The target is the molybdopterin synthase sulfur carrier subunit from Pucciniales.

Target sequence: MASDSLVTILLFASARSSVPGEPTSIKLQLPNVTPQSLISVRMVREALEGHARVSGWNTFPDILRRSAFAVDDQMIPIDQEAHAKVELENVLAVIPPVSGG

Starting nanobody, numbered sequentially along the chain: QVQLQESGGGLVQAGGSLRLSCAASGYTSGIYANGWYRQAPGKEREFVAAIYWRGITNYADSVKGRFTISRDNAKNTVYLQMNSLKPEDTAVYYCAAFYGSSTDRDYWGQGTQVTVSS

Here is the predicted structure of the unmutated complex.
């Protein structure tokens, strides 16, 4: 039975193309979250890193390491991720660096 | 270091069931996740199912509702219960153990063949 701790993550550009099947979004299960937990963007990043390793995504981890997150249109600086609150109804996005640039 | 040994594979008719086991020995404290993967002839190895150290599970869409991953910590063994098997489930099945740090090695078993006949 699926957990209530699913977060929607949108994938764009190289983040999307680096995942098998090139999905536009994924539902990420947060394995360390309880109903009383405060969820931060840092926690989402860490969970996504683990999921990528477990799922065998060979290219995505390097793209993620260089990417920022957005929460409902708001870009989150990497040094503020530990304090940026996430609600389960939020939609996050992985925003990779500009390629070619 | 951990060593993984799969067992339980074999030949089964479509619609049948098999239970795979993955026995772990050696250093098992610190495993972040265990998983099952499969590789069919001519295809890349693909994710099947995973169980994290707190018991949260995840499944590939192609096996949801048919396969169940579980763990017996007393026996250091992870299981994959496969029900309603289809010919397309035919593959070599591998188990793996993942430690939490990106600098830790992942460990893999040698694989067990599952063949589903129509």
């Amino acid at each position: 039975m699926a957990s209530d701790s699913l977060v929607t993550i949108l994938l764009f550009a190289s983040a999307r193309s680096s995942v098998p099947g090139e999905p536009t979004s994924i539902k990420l299960q947060l394995p360390n979250v309880t109903p009383q937990s405060l969820i931060s963007v840092r926690m989402v990043r860490e969970a996504l890193e683990g999921h990528a390793r477990v799922s065998g995504w060979n290219t995505f981890p390097d793209i993620l390491r260089r990417s920022a997150f957005a929460v409902d249109d708001q870009m989150i600086p990497i040094d503020q991720e530990a304090h940026a609150k996430v609600e389960l109804e939020n939609v996050l996005a992985v925003i990779p660096p500009v390629s070619g640039g | 270091q951990v060593q993984l040994q799969e067992s339980g594979g074999g030949l089964v008719q479509a619609g049948g069931s098999l239970r795979l086991s993955c026995a772990a020995s050696g250093y098992t404290s610190g495993i972040y996740a265990n998983g099952w993967y499969r590789q069919a002839p001519g295809k890349e190895r693909e994710f099947v199912a995973a169980i994290y150290w707190r018991g949260i599970t995840n499944y590939a869409d192609s096996v949801k509702g048919r396969f169940t991953i579980s763990r017996d910590n007393a026996k250091n063994t992870v299981y994959l219960q496969m029900n309603s098997l289809k010919p397309e489930d035919t593959a070599v099945y591998y188990c793996a153990a993942f430690y939490g740090s990106s600098t830790d090695r992942d460990y893999w078993g040698q694989g067990t063949q599952v063949t589903v006949s129509s």

All structures and binding outcomes here came from computational prediction, and none was measured experimentally.

The first step changed tyrosine 52 to phenylalanine in the nanobody's CDR2 loop. The starting design had no reliably placed complex, so the tyrosine had no known partners. Removing its hydroxyl was predicted to weaken binding. The variant could not be placed reliably either, leaving no contacts to explain the difference, and the starting design was kept.

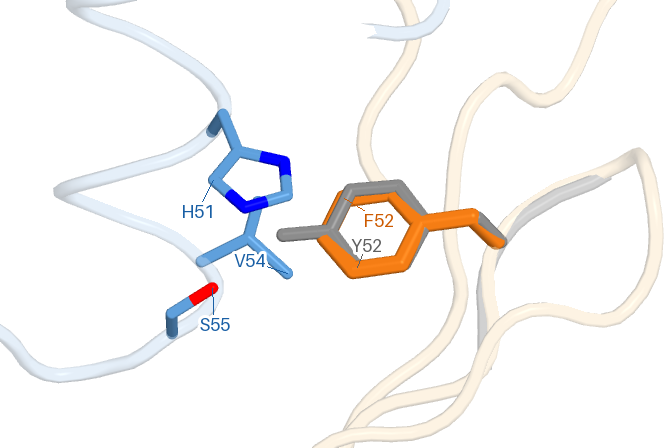
Tyrosine 52 to phenylalanine, overlaid near His51, Val54 and Ser55, with the old side chain in gray, the new one in orange and target residues in blue. Each close-up shows one of several predicted models, with close polar atoms joined by dashes; a bond that most other predictions lack is treated as absent in the text.

The next step changed the same residue, tyrosine 52, to tryptophan, offering a larger ring system. The result was a poorer predicted binder than the starting design. Its position on the target remained uncertain, so the reason was unclear, and the tyrosine stayed.

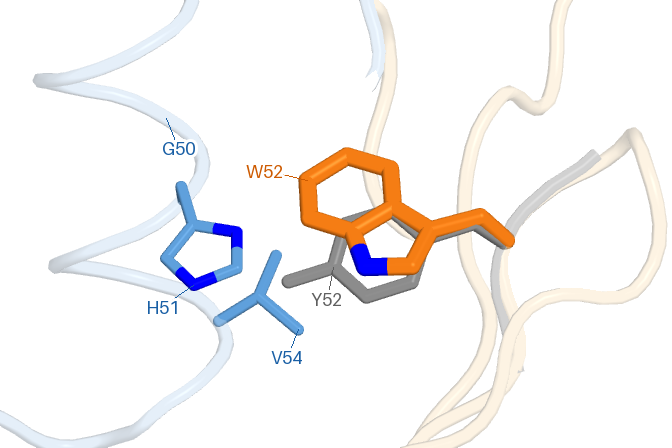
Tyrosine 52 to tryptophan, overlaid near the target's Gly50, His51 and Val54.

Further along CDR2, a substitution of arginine 54 to glycine removed a long, charged side chain whose contacts were likewise unknown. This was predicted to strengthen binding, and the variant became the best design so far. The nanobody now had a defined position, with Gly54 grazing the target's Ala2 and Gln29. Having no side chain may have let the loop approach a surface that arginine would have crowded.

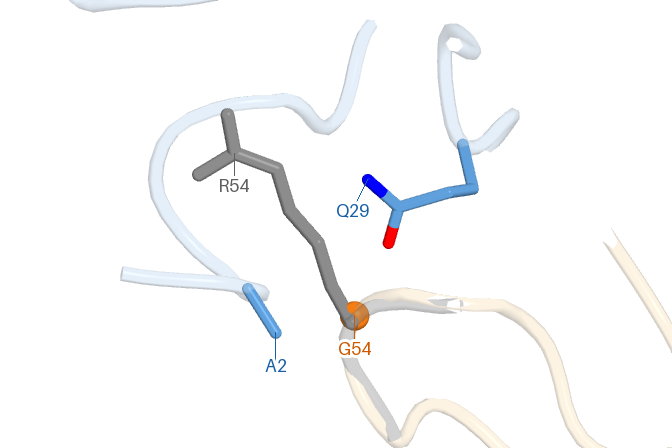
Arginine 54 to glycine, with the target's Ala2 and Gln29.

That design then received tyrosine 52 to glutamate and glycine 54 to glutamine. The tyrosine had lain against the target's Gln29, His51 and Val54 and hydrogen bonded to His51, while the glycine had lightly touched Ala2 and Gln29. Predicted binding weakened greatly, and the complex lost its defined arrangement. Exchanging a packed ring for a charge and refilling the space at position 54 were both plausible causes. Neither substitution was kept.

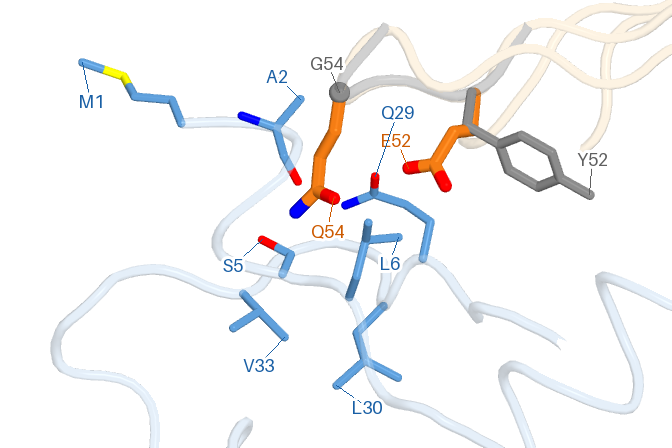
Tyrosine 52 to glutamate and glycine 54 to glutamine, overlaid near the target's Ala2, Ser5, Leu6 and Gln29.

Another step paired tyrosine 32 to histidine in CDR1 with phenylalanine 98 to tyrosine in CDR3. The original rings had rested on the target's Pro31 and Val54, respectively. This variant was a much poorer predicted binder and was discarded. No dependable complex emerged. Both substitutions put more polar rings against nonpolar partners, which may have been costly, although their effects could not be separated.

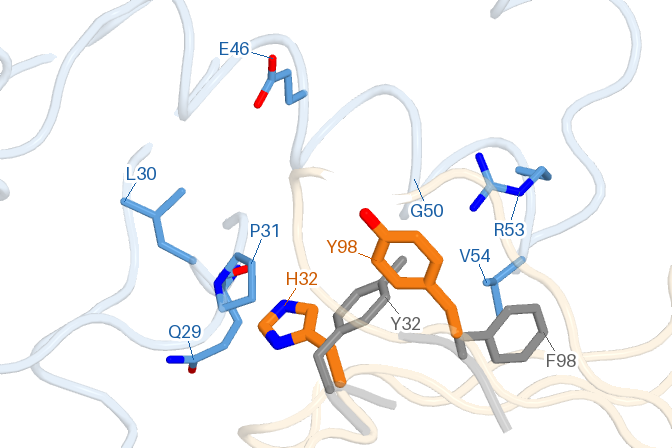
Tyrosine 32 to histidine and phenylalanine 98 to tyrosine, with target residues including Pro31, Arg53 and Val54.

The following step combined tyrosine 32 to tryptophan, tyrosine 52 to phenylalanine and, in CDR3, threonine 103 to glutamate. Tyr32 had touched the target's Pro31, Tyr52 had contacted Gln29, His51 and Val54, and Thr103 had lacked a consistent partner. Together they were predicted to strengthen binding greatly, and all three were carried forward.

Trp32 kept the Pro31 contact, reached Gly50 and His51 on a target helix, and hydrogen bonded to the backbone of Gln29. Phe52 preserved the tyrosine's packing without its hydrogen bond to His51, while Glu103 found no steady partner. The nanobody's Trp53 also gained packing on Ser5 and a hydrogen bond to the Leu30 backbone. Tryptophan's broad ring and NH donor made position 32 an appealing explanation, but no variant isolated it. Phe52, unfavorable in the starting design, was at least compatible with this one.

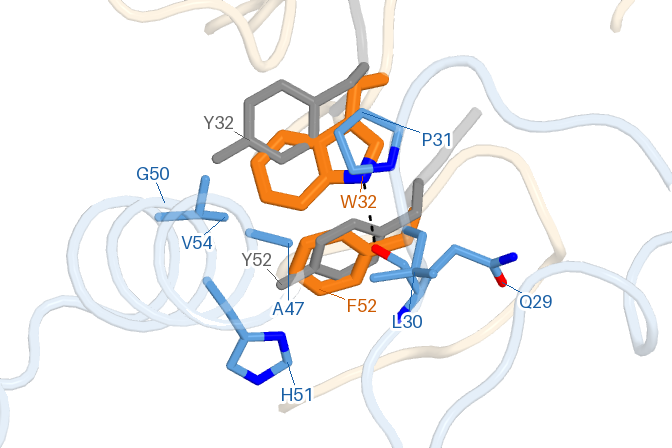
Tyrosine 32 to tryptophan and tyrosine 52 to phenylalanine, with the target's Gln29, Pro31, Gly50, His51 and Val54.

Next came glycine 54 to histidine, at a residue whose backbone now hydrogen bonded to the target's Gln29. The substitution was predicted to weaken binding and was dropped. His54 retained that bond, packed against Ala2 and Gln29, and added a hydrogen bond to Ser5. However, the neighboring Trp53 lost its contacts with the target's Ser5, Gln29 and Leu30. The new side chain probably gained its contacts at its neighbor's expense, consistent with the earlier preference for glycine over arginine.

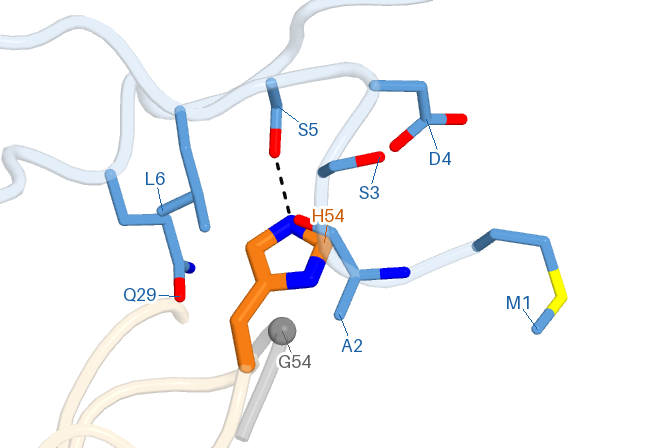
Glycine 54 to histidine, with target residues including Ala2, Ser5 and Gln29.

One step then combined glycine 55 to lysine, asparagine 58 to serine and phenylalanine 98 to leucine. In CDR2, Gly55 had brushed the target's Gln29 and Asn58 had hydrogen bonded to Ser55; in CDR3, Phe98 had lain on Val54. A far poorer predicted binder resulted, with no reliable placement, and it was set aside. Lysine might have strained the loop, serine might have fallen short of its partner, or leucine might have covered the valine less well.

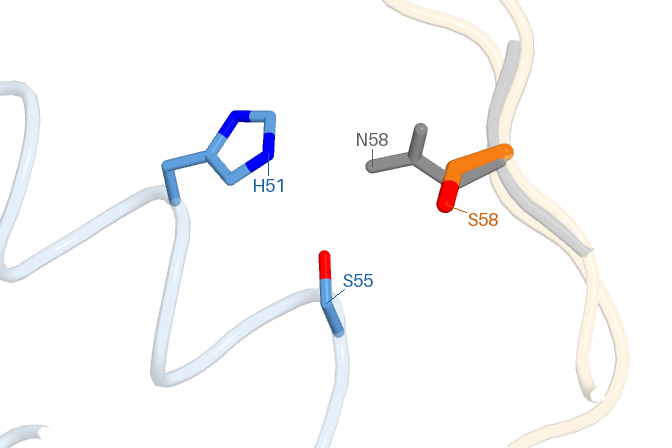
Asparagine 58 to serine, overlaid near the target's His51 and Ser55.

Tryptophan 32 to arginine was tried together with isoleucine 56 to glutamate. The tryptophan had linked the target's Gln29 backbone with Pro31, Gly50 and His51, and the isoleucine, in CDR2, had packed on the strand residues Leu6, Lys27 and Gln29. The pair was predicted to weaken binding severely and was not retained. The complex became uncertain. Although glutamate could in principle have paired with Lys27, placing charges at two packing sites probably cost more than such a pairing could repay.

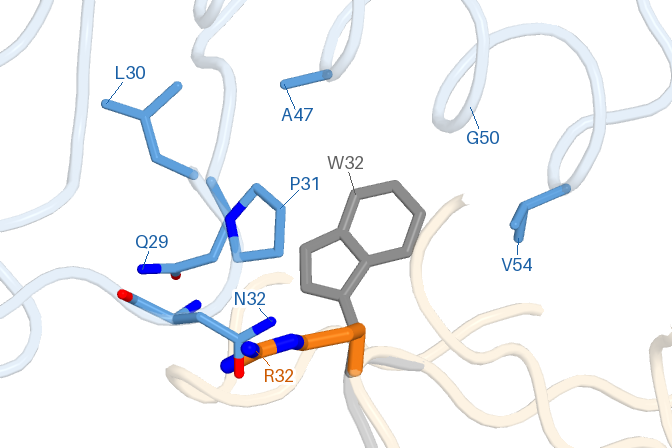
Tryptophan 32 to arginine, overlaid near target residues including Gln29, Pro31 and Gly50.

Within CDR3, phenylalanine 98 to histidine was combined with arginine 105 to leucine. Phe98 had rested on the target's Val54, whereas Arg105 had made no lasting contact. This was a better predicted binder and became the best design so far.

His98 still packed on Val54, and Leu105 had no steady partner. Elsewhere, the nanobody's Phe47 gained packing on Gly56, Asn58 gained packing on Ser55, and Ser101 hydrogen bonded to the Glu46 backbone, while Trp53 gave up its Ser5 and Leu30 contacts. The nanobody may have settled more closely along the target helix. Removing a positive charge might also have eased the approach to the target's Arg53, but neither substitution could be credited alone.

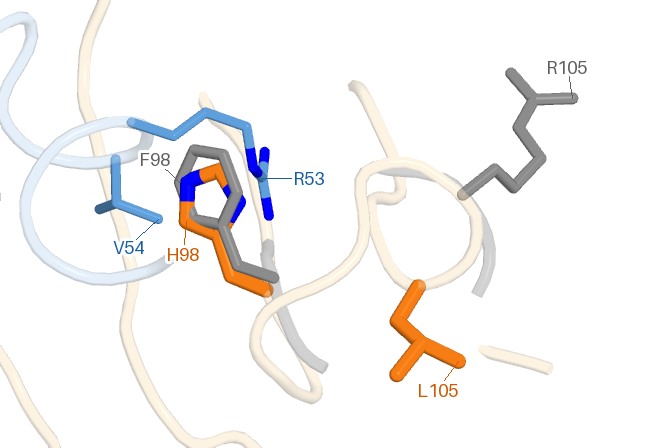
Phenylalanine 98 to histidine and arginine 105 to leucine, with the target's Arg53 and Val54.

A substitution of alanine 50 to serine added a hydroxyl to a CDR2 residue that had only skimmed the target's Val54. Predicted binding weakened, so alanine was kept. Ser50 packed on Val54 and hydrogen bonded to its backbone, and Trp32 gained a backbone hydrogen bond to Gln29. Yet the nanobody's Tyr37 lost its own bond to the Val54 backbone, and Asn58 lost one to His51. The serine seemed to compete for an already satisfied partner and disturb the surrounding network.

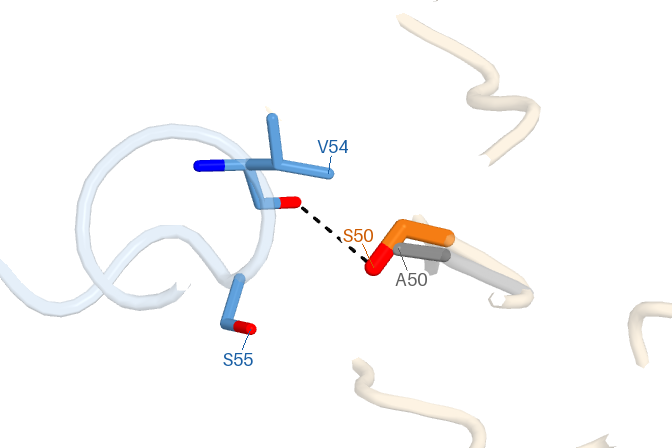
Alanine 50 to serine, with the target's Val54 and Ser55.

The next variant carried tryptophan 32 to proline, phenylalanine 52 to isoleucine and tyrosine 99 to lysine. Trp32 had contacted the target's Gln29, Pro31, Gly50 and His51, Phe52 had covered His51 and Val54, and Tyr99 in CDR3 had just reached Asn32. It was a much poorer predicted binder and was rejected. No trustworthy complex remained, plausibly because two well-packed rings had been removed at once; proline may also have distorted CDR1.

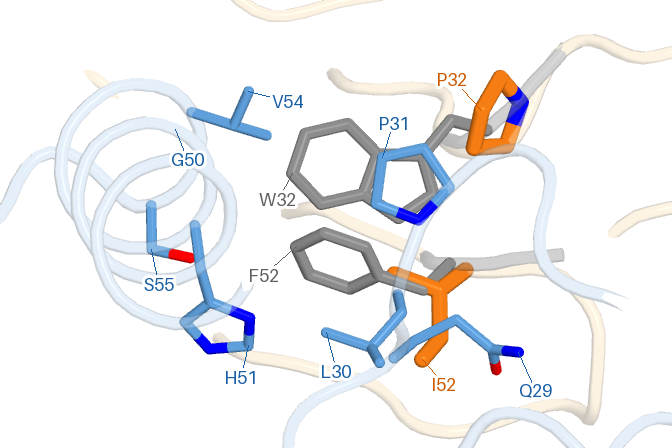
Tryptophan 32 to proline and phenylalanine 52 to isoleucine, overlaid near the target's Gln29, Pro31, His51 and Val54.

Asparagine 58 to tryptophan was then paired with tyrosine 99 to leucine. The asparagine had hydrogen bonded to the target's His51 and Ser55 and packed against the latter, while the tyrosine had made only a glancing contact with Asn32. These substitutions were predicted to weaken binding sharply and were discarded. The nanobody could no longer be placed with confidence. A bulky ring replacing a compact amide with two polar partners seemed the likelier cause, though the leucine may have contributed.

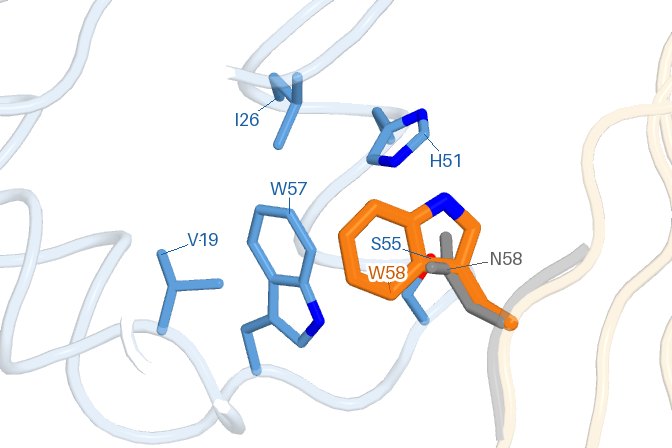
Asparagine 58 to tryptophan, overlaid near target residues including His51, Ser55 and Trp57.

Phenylalanine 52 to isoleucine was also tested alone, replacing the ring that lay on the target's His51 and Val54. It gave a far poorer predicted binder, without a defined complex, and phenylalanine stayed. Hydrophobicity alone was evidently insufficient here: a branched side chain probably could not reproduce the flat face laid against the helix. This substitution could also have accounted for the loss in the earlier variant that contained it.

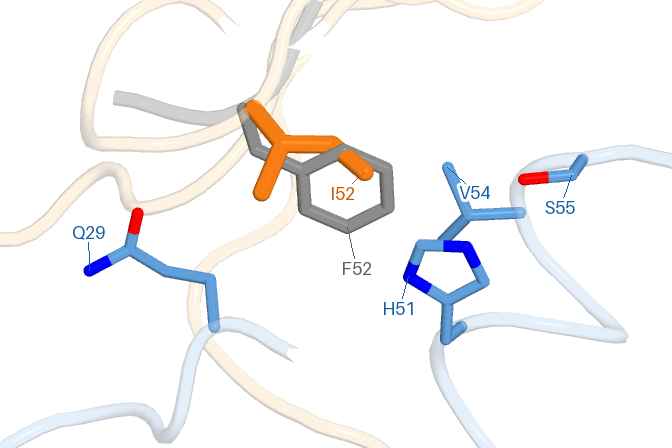
Phenylalanine 52 to isoleucine, overlaid near the target's Gln29, His51, Val54 and Ser55.

A further step changed isoleucine 56 to phenylalanine, at a residue that by now packed only on the target's Lys27. The larger side chain was predicted to weaken binding and was not adopted. Phe56 kept the Lys27 contact and added Leu6, so the contacts did not explain the outcome.

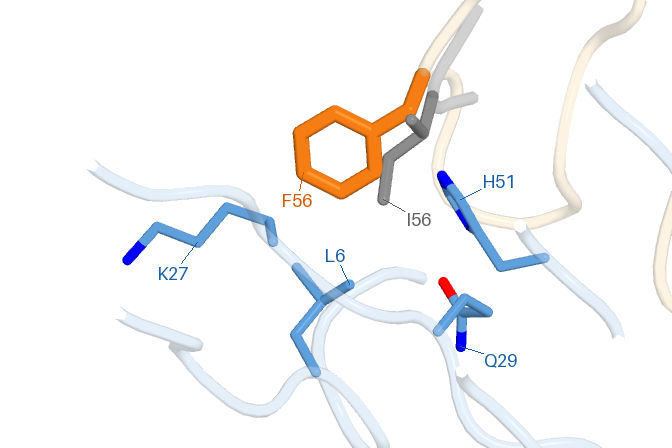
Isoleucine 56 to phenylalanine, with the target's Leu6, Lys27, Gln29 and His51.

Tryptophan 32 to tyrosine, phenylalanine 52 to threonine and histidine 98 to phenylalanine were then introduced together. Trp32 had spanned the target's Gln29, Pro31, Gly50 and His51, Phe52 had lain on His51 and Val54, and His98 had touched Val54. Predicted binding weakened greatly, and the variant, which had no reliable placement, was dropped. Positions 32 and 98 had returned to residues seen in well-defined complexes, so suspicion fell mainly on the loss of the ring at 52, as with isoleucine.

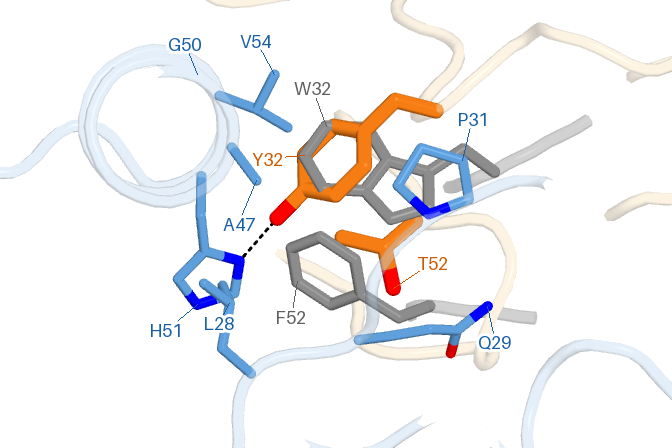
Tryptophan 32 to tyrosine and phenylalanine 52 to threonine, with the target's Gln29, Pro31, Gly50, His51 and Val54.

The best design overall carried Trp32, Phe52, Gly54, His98, Glu103 and Leu105 in place of the starting residues. It was a far better predicted binder than the starting nanobody, with a confidently modelled interface.

Final sequence: QVQLQESGGGLVQAGGSLRLSCAASGYTSGIWANGWYRQAPGKEREFVAAIFWGGITNYADSVKGRFTISRDNAKNTVYLQMNSLKPEDTAVYYCAAHYGSSEDLDYWGQGTQVTVSS

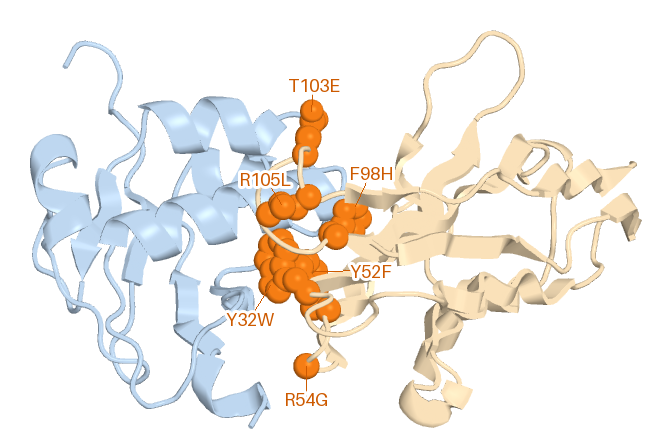
The whole final complex, with the target in pale blue, the nanobody in pale orange and the side chains that differ from the start as orange spheres.

The predictions favored a binder that covered the target's helical surface from Glu46 to Ser55 and reached across to Gln29 and Pro31. Aromatic side chains carried much of this interface: tryptophan at nanobody position 32 bridged the two regions, phenylalanine at 52 lay on His51 and Val54, and His98 and the framework residue Phe47 also packed on Val54. Polar groups completed the fit, with Tyr37 bonding to the Val54 backbone and Asn58 to His51 and Ser55. CDR3 surrounded the target's Arg53 through backbone hydrogen bonds from residues 100 to 102, packing from Glu103 and a salt bridge from Asp106, although these contacts were not tested individually.

At the other edge, the predictions favored glycine at nanobody position 54, leaving room for Trp53 near the target's N terminus, and isoleucine at 56 against Lys27. They disfavored losing the ring at 52, adding bulk at 54 or 56, and placing a competing hydroxyl at 50. Charges at packing sites and replacements of Asn58 also fared badly, though only in combination with other substitutions. New contacts were no guarantee of stronger predicted binding, especially when they displaced those of a neighbor.